The starting design is a nanobody against FlaR, a DNA topology modulation protein from Bifidobacterium. Its CDR1 and CDR2 sit on an acidic helical stretch, while CDR3 reaches the hydrophobic surface between that stretch and a neighboring strand. All structures and binding effects here are computed, not measured.

Target: MTTIAKEAKRIAILGYSGSGKSTLARKLASDRSLPLVYLDTLHWLPHWQERSHDEASAMMDEFLDTHNSWVIEGNYRNISFERRMNEADCIIILNVNRLICLRRVLLRRLKYRNTNRPDMTVGCNDKIDAEFLAWLLWRGRSRSRAALYRSLAHRFQGKCVTL

Starting nanobody: QGQLVESGGGLVQPGGSLRLSCADAGSTSSPGMMAWYRQAPGKERELVARITHNGRTYYADFVKGRFTISRDNAKSTLYLQMNSLKPEDTAMYYCARVAWIESGIQMYWGQGTRVTVSA

This is the structural model for those sequences.
Amino acid sequence: MTTIAKEAKRIAILGYSGSGKSTLARKLASDRSLPLVYLDTLHWLPHWQERSHDEASAMMDEFLDTHNSWVIEGNYRNISFERRMNEADCIIILNVNRLICLRRVLLRRLKYRNTNRPDMTVGCNDKIDAEFLAWLLWRGRSRSRAALYRSLAHRFQGKCVTL
Amino acid sequence: QGQLVESGGGLVQPGGSLRLSCADAGSTSSPGMMAWYRQAPGKERELVARITHNGRTYYADFVKGRFTISRDNAKSTLYLQMNSLKPEDTAMYYCARVAWIESGIQMYWGQGTRVTVSA
């Protein structure tokens, strides 16, 4: 952790699925007594129904309006992204190798196979099928996602850390 | 454990008005975001209107100025004034409260009140 990250009170965490961003978010929130938000819980309704873009953004804006410190974990560009990036005092990007991410997802599946993940909407259990594996290994690691992370690192040099 | 209890639904002719109420029996502090949703038979639950902690409002496009959301913080009661009702407004109407808890976001729902608009 850099000196900037140690002092941060508004922390945005981005990264590929399986990169450990939820684990890091929980640790930082616990260690610093910060409110924690997983963007997946705003994006997903039970049974993998999508919450509308406008509703999710309104919920995020309400949170940001009513909290002056926080940890927000997730990539969603359609949930008040520019506001989250601008108001964060530290942005952490977890750029973890895809095979490491796969291993972590499989272990997470075993850990939570009969329970809900703490970082996902209740009623949305992990499924590991060919579509999910294609997402994890290829589609969820698109050139546009990588370009986003490089863009953030450039735009926010003073507060962005790639781990 | 707080409970949301809706009232004010009923049968009304097209063009009529109803005022829905939602009592938040468990709330004693400053309220967060609250909303009205509706669900017609065979359809997904959809947002009708929401009000933020500081009173800012949003309405779904189909409302087109016919409905007004409001809140009386002293009575811990959320309202939905519905004017110029149409048959397509027929649905079960639900009150919702958004809370931020240790495990993330939590939606608290009422039991719903039925609104029927028929010619």

Numbering is sequential along each chain, not by an antibody scheme. Each mutant carries one swap and is compared with the template, the best design so far.

## Mutant 1: position 32

The swap is G to E at position 32, in CDR1, where the glycine only brushes target E62. It comes out behind in the prediction and is dropped. No reliable pose emerges, though repulsion between neighboring carboxylates is a plausible cause.

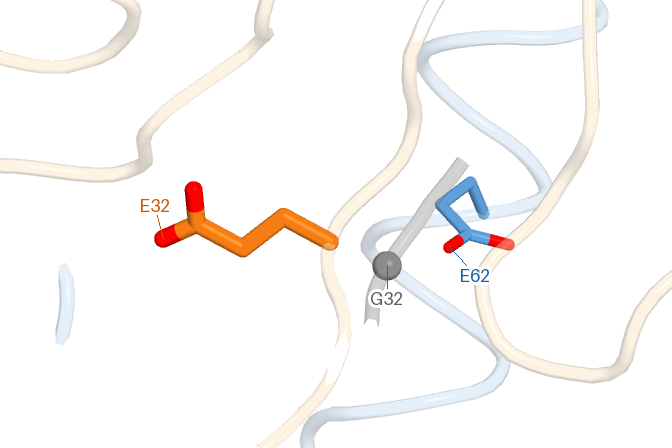
G to E at position 32 beside target E62, with the old residue gray, the new one orange and target residues blue. Throughout, dashed lines are the polar contacts of just the one model drawn; some don't hold up in repeat predictions, and the text doesn't count them.

## Mutant 2: position 33

M to R at position 33 replaces a methionine that rests against target A58, M59 and E62, its backbone hydrogen-bonded to E62. This is predicted to weaken binding, so methionine stays. The arginine's placement is uncertain, but a charge probably suits this partly nonpolar spot poorly.

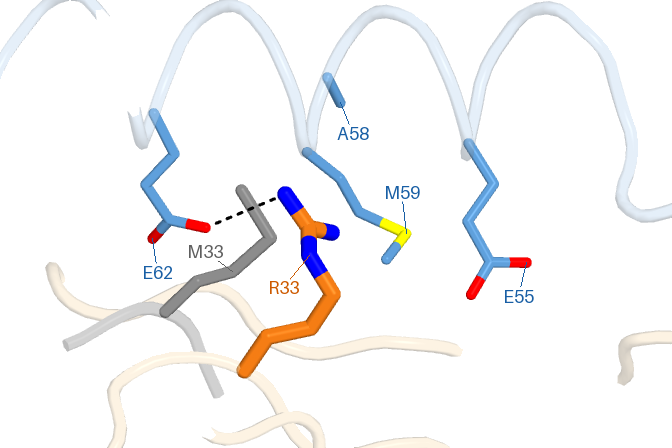
M to R at position 33, with target E55, A58, M59 and E62.

## Mutant 3: position 103

In CDR3, S to G at position 103 removes a serine with no stable target contact. The swap is predicted to boost binding greatly, and the mutant becomes the template. G103 makes backbone-to-backbone hydrogen bonds with target L36 and Y38, and its backbone also bonds to T41, while binder I105 loses contact with target L42. Glycine's conformational freedom likely lets the loop lie along the target strand.

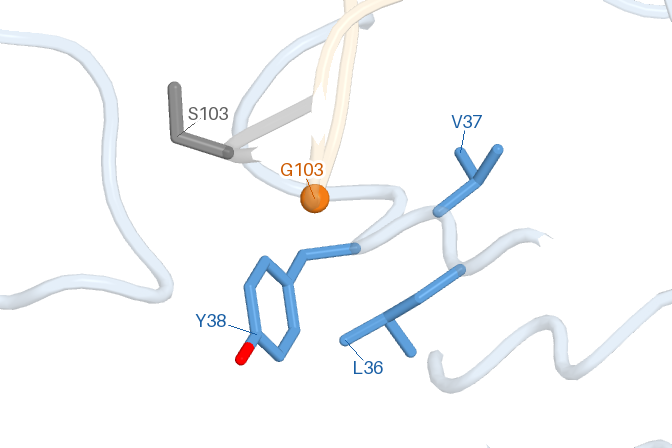
S to G at position 103, with target L36, V37 and Y38.

## Mutant 4: position 53

H to S at position 53 shrinks a CDR2 residue that leans on target E62, D65 and T66, hydrogen-bonding to E62 through both backbone and side chain. It is predicted to be tolerated, without a gain, and histidine stays. Serine keeps the hydrogen bonds, suggesting that the ring's packing adds little.

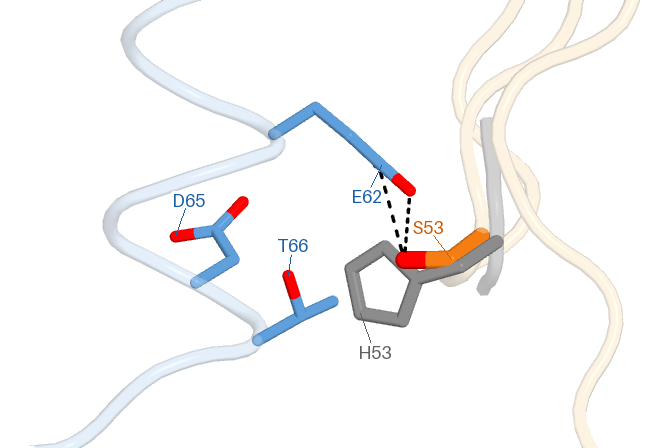
H to S at position 53, with target E62, D65 and T66.

## Mutant 5: position 103

G to Y at position 103 puts a ring on the residue whose backbone bonds to target L36, Y38 and T41. The mutant is a far poorer predicted binder and is set aside. Tyrosine touches target L36 but loses those bonds, although binder G104 picks up a backbone bond to L36. The bulk probably pushes the loop out of register.

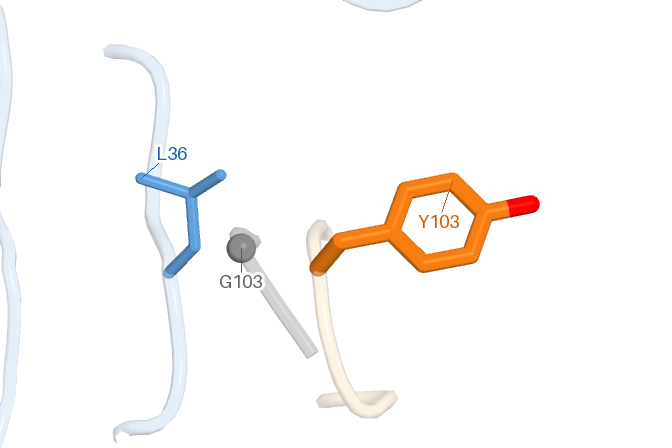
G to Y at position 103 near target L36, with the old binder laid onto the new pose.

## Mutant 6: position 103

G to Q at position 103 gives the same strand-pairing glycine a flexible polar side chain. Predicted binding diminishes sharply, so glycine remains. Glutamine merely grazes target Y38 and P118, and the backbone bonds disappear. With serine, tyrosine and glutamine all well behind, the trouble seems to be having a side chain at all.

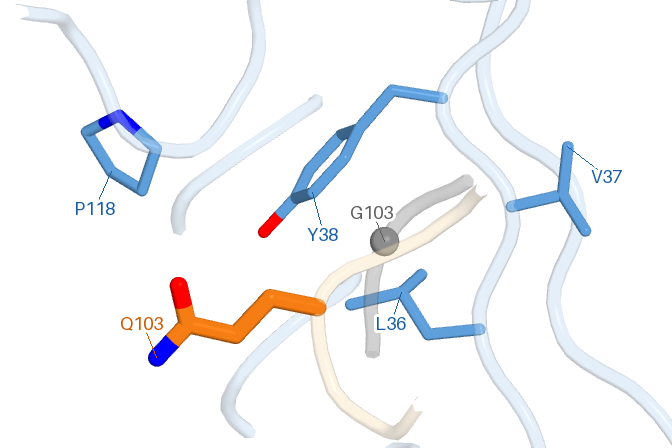
G to Q at position 103, with target L36, V37, Y38 and P118.

## Mutant 7: position 102

E to L at position 102 replaces a glutamate in marginal contact with target L36. The prediction comes out about level, and the template is unchanged. Leucine does settle against target L36, but an extra hydrophobic contact here apparently offers little.

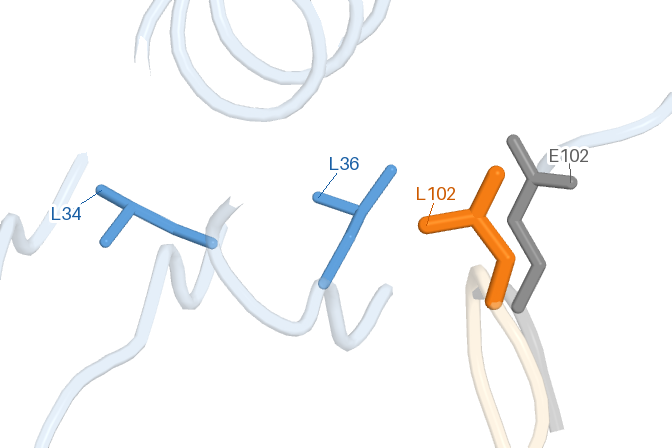
E to L at position 102, with target L34 and L36.

## Mutant 8: position 104

G to L at position 104 enlarges a residue that skims target L36, V37 and T41. The swap is predicted to be damaging and is not kept. Leucine reaches target Y38, D119 and M120, but binder G103 loses its bond to target T41, and binder R56 its salt bridge to target D65. Making room for leucine may shift the wider interface.

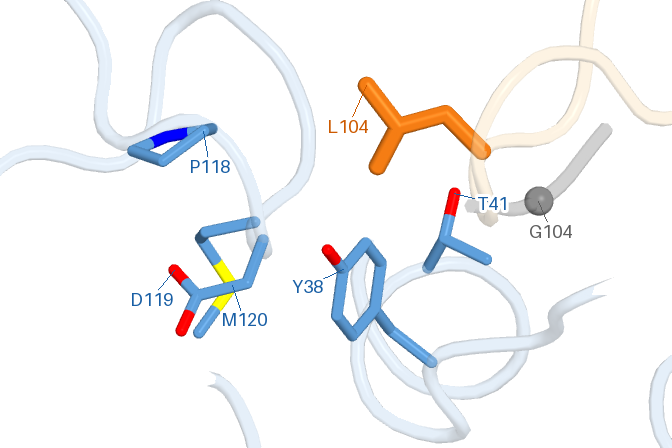
G to L at position 104, with target Y38, T41, P118, D119 and M120.

## Mutant 9: position 100

W to Y at position 100 changes a CDR3 aromatic lying against target V37, L42, M59, F63 and H67. It is predicted to strengthen binding and joins the template. Tyrosine contacts target P35, V37 and F63 and hydrogen-bonds to the L36 backbone. Binder R50 gains a salt bridge to target D54, and binder V98 and I105 gain packing, although G103 loses its bonds to target Y38 and T41. A smaller ring with a polar tip may anchor to the strand while leaving its neighbors room.

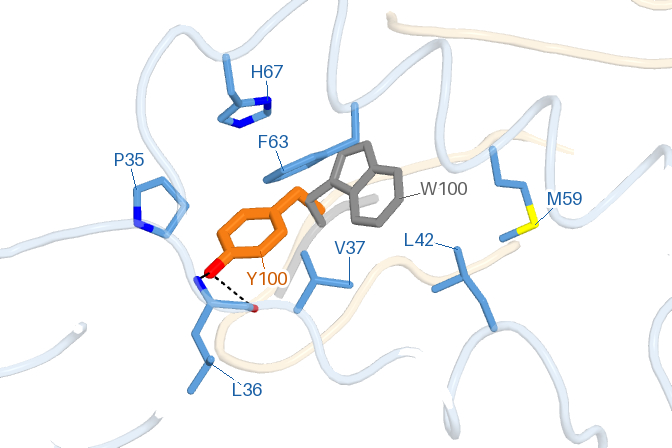
W to Y at position 100, with target P35, L36, V37, L42, M59, F63 and H67.

## Mutant 10: position 33

M to W at position 33 places a rigid ring where methionine meets target A58, M59 and E62. This one falls behind in the prediction, leaving the template as it is. Tryptophan holds on to target E62 alone, and binder I105 and M107 lose packing on target V37 and M59, respectively. Taken with the arginine mutant, this suggests a preference for a slim, nonpolar chain.

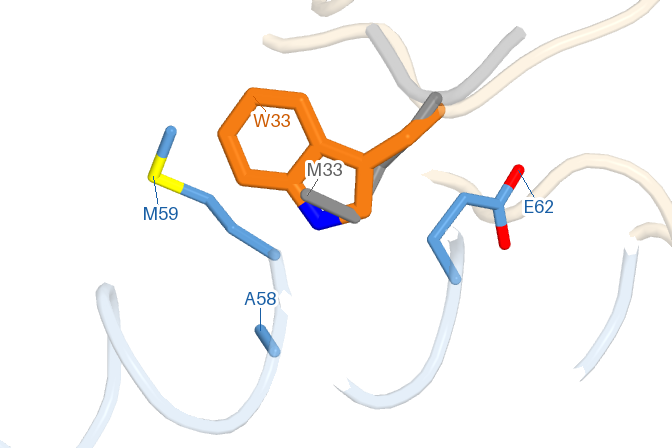
M to W at position 33, with target A58, M59 and E62.

## Mutant 11: position 52

T to N at position 52 alters a CDR2 residue that hardly reaches target E62. The result is a poorer predicted binder, so threonine stays. Asparagine makes the same faint contact, and the interface offers no explanation for the difference.

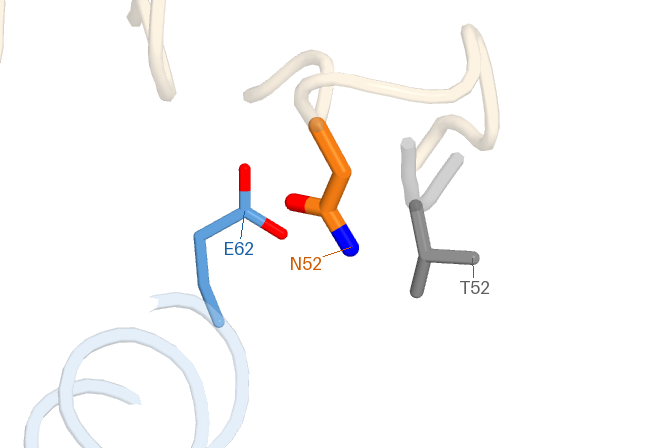
T to N at position 52, with target E62.

## Mutant 12: position 106

Q to Y at position 106 replaces a CDR3 glutamine lightly touching target M59. The swap is predicted to be advantageous and is carried forward. Tyrosine itself only grazes target T41 and M59, but binder G103 regains its bonds to target Y38 and T41. The benefit may be indirect, with the ring steadying the loop.

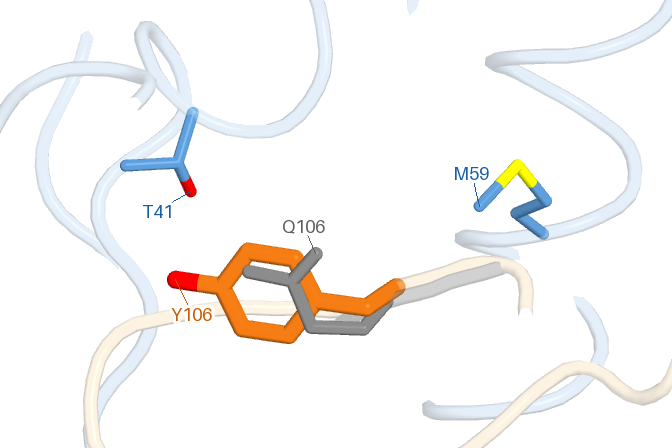
Q to Y at position 106, with target T41 and M59.

## Mutant 13: position 100

Y to F at position 100 removes the hydroxyl from a ring that contacts target P35, L36, V37 and F63 and bonds to the L36 backbone. Binding is predicted to weaken, and tyrosine is retained. Phenylalanine lies against target E62, F63 and H67, without the strand contacts. Since tryptophan also lacks that hydrogen bond, the hydroxyl probably explains tyrosine's advantage.

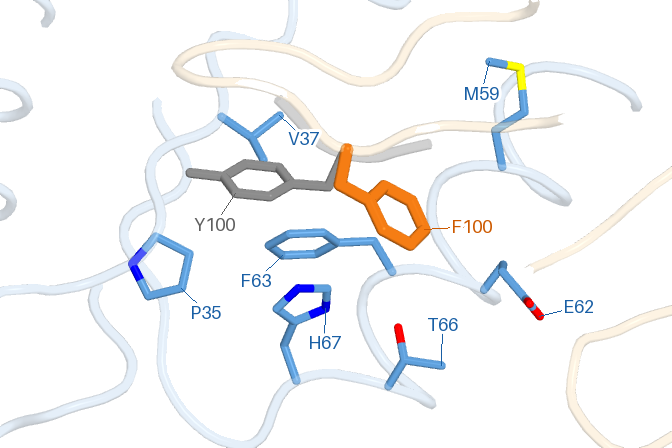
Y to F at position 100, with target P35, V37, M59, E62, F63, T66 and H67.

## Mutant 14: position 50

R to E at position 50 reverses the charge of a CDR2 residue that forms a salt bridge with target D54 and rests on A58. The mutant comes out far behind in the prediction and is discarded. Glutamate keeps only a slight contact with target A58, and the acidic helix likely repels it.

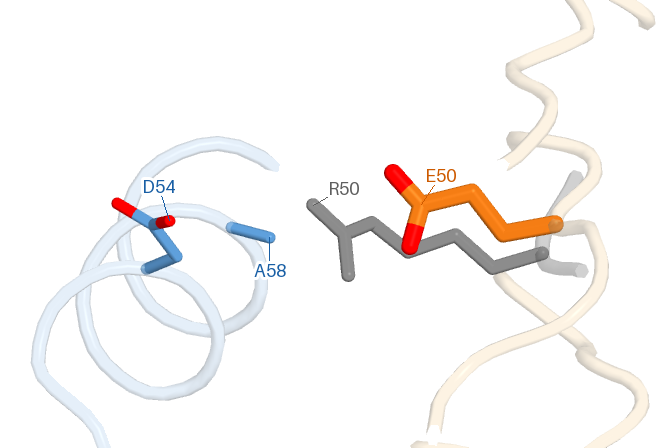
R to E at position 50, with target D54 and A58.

## Mutant 15: position 105

I to W at position 105 enlarges a side chain nestled among target V37, L42, M59, M60 and F63. This is predicted to be severely damaging, so isoleucine stays. There is no trustworthy pose to inspect, but tryptophan may simply be too big for the pocket.

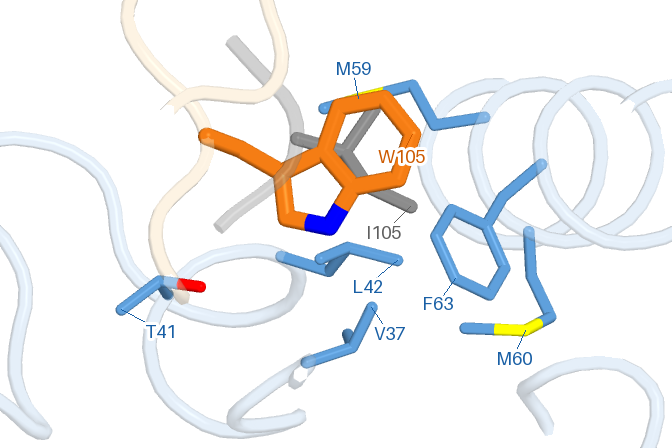
I to W at position 105, with target V37, T41, L42, M59, M60 and F63.

## Mutant 16: position 105

I to N at position 105 trades the isoleucine in that hydrophobic pocket for a polar residue of similar size. It is predicted to diminish binding greatly and is not adopted. Asparagine hydrogen-bonds to target T41 and the L36 and Y38 backbones, but retains packing only on V37. Binder R50 also loses its salt bridge to target D54. The new polar bonds apparently cannot repay the lost hydrophobic burial.

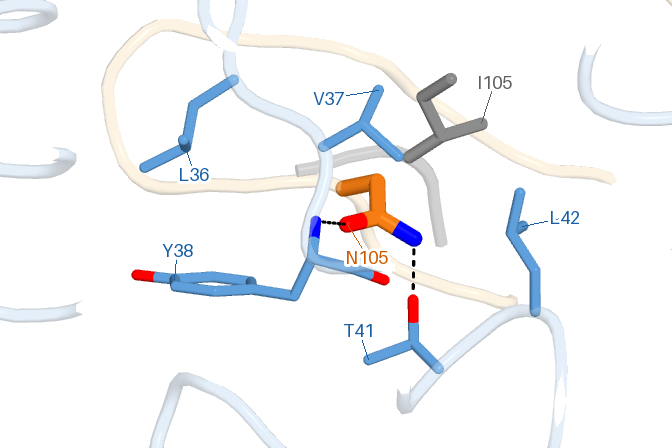
I to N at position 105, with target L36, V37, Y38, T41 and L42, and the old binder laid onto the new pose.

## The best design and what the target favors

Mutant 12 ranks highest and is a far better predicted binder than the start. It combines W to Y at position 100, S to G at position 103 and Q to Y at position 106.

Final nanobody: QGQLVESGGGLVQPGGSLRLSCADAGSTSSPGMMAWYRQAPGKERELVARITHNGRTYYADFVKGRFTISRDNAKSTLYLQMNSLKPEDTAMYYCARVAYIEGGIYMYWGQGTRVTVSA

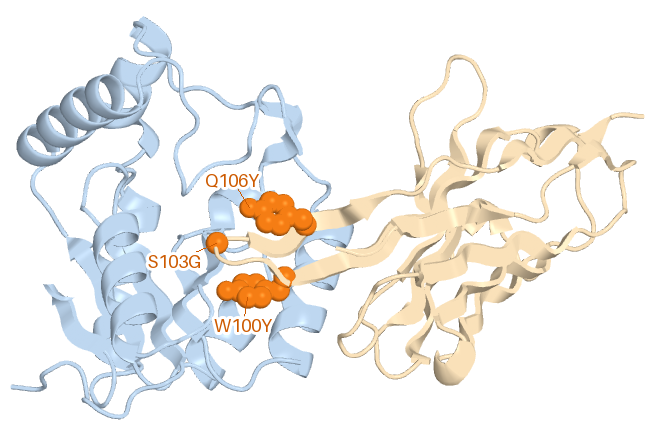
The whole final complex, with the target pale blue, the binder pale orange and side chains that differ from the start as orange spheres.

The predictions favor a CDR3 that pairs with the target strand and fills the pocket beside it. On the binder, that means glycine at 103 for backbone hydrogen bonds, tyrosine at 100 for packing plus a bond to the strand, and a medium-sized hydrophobic residue such as isoleucine at 105. Tyrosine at 106 seems to help indirectly.

Along the helix, they favor a slim nonpolar chain at binder position 33 and a positive charge at 50, opposite target D54. Binder Y37 and R56 add polar contacts to target E55 and D65, and binder V98 and M107 cover target M59, though none of these is varied. Binder positions 53 and 102 tolerate the swaps tried.

The changes to avoid, by these predictions, are a side chain at 103, bulk at 104, a large ring or polar group at 105, loss of the hydroxyl at 100, arginine or tryptophan at 33, asparagine at 52, and negative charge at 32 or 50 facing the acidic helix.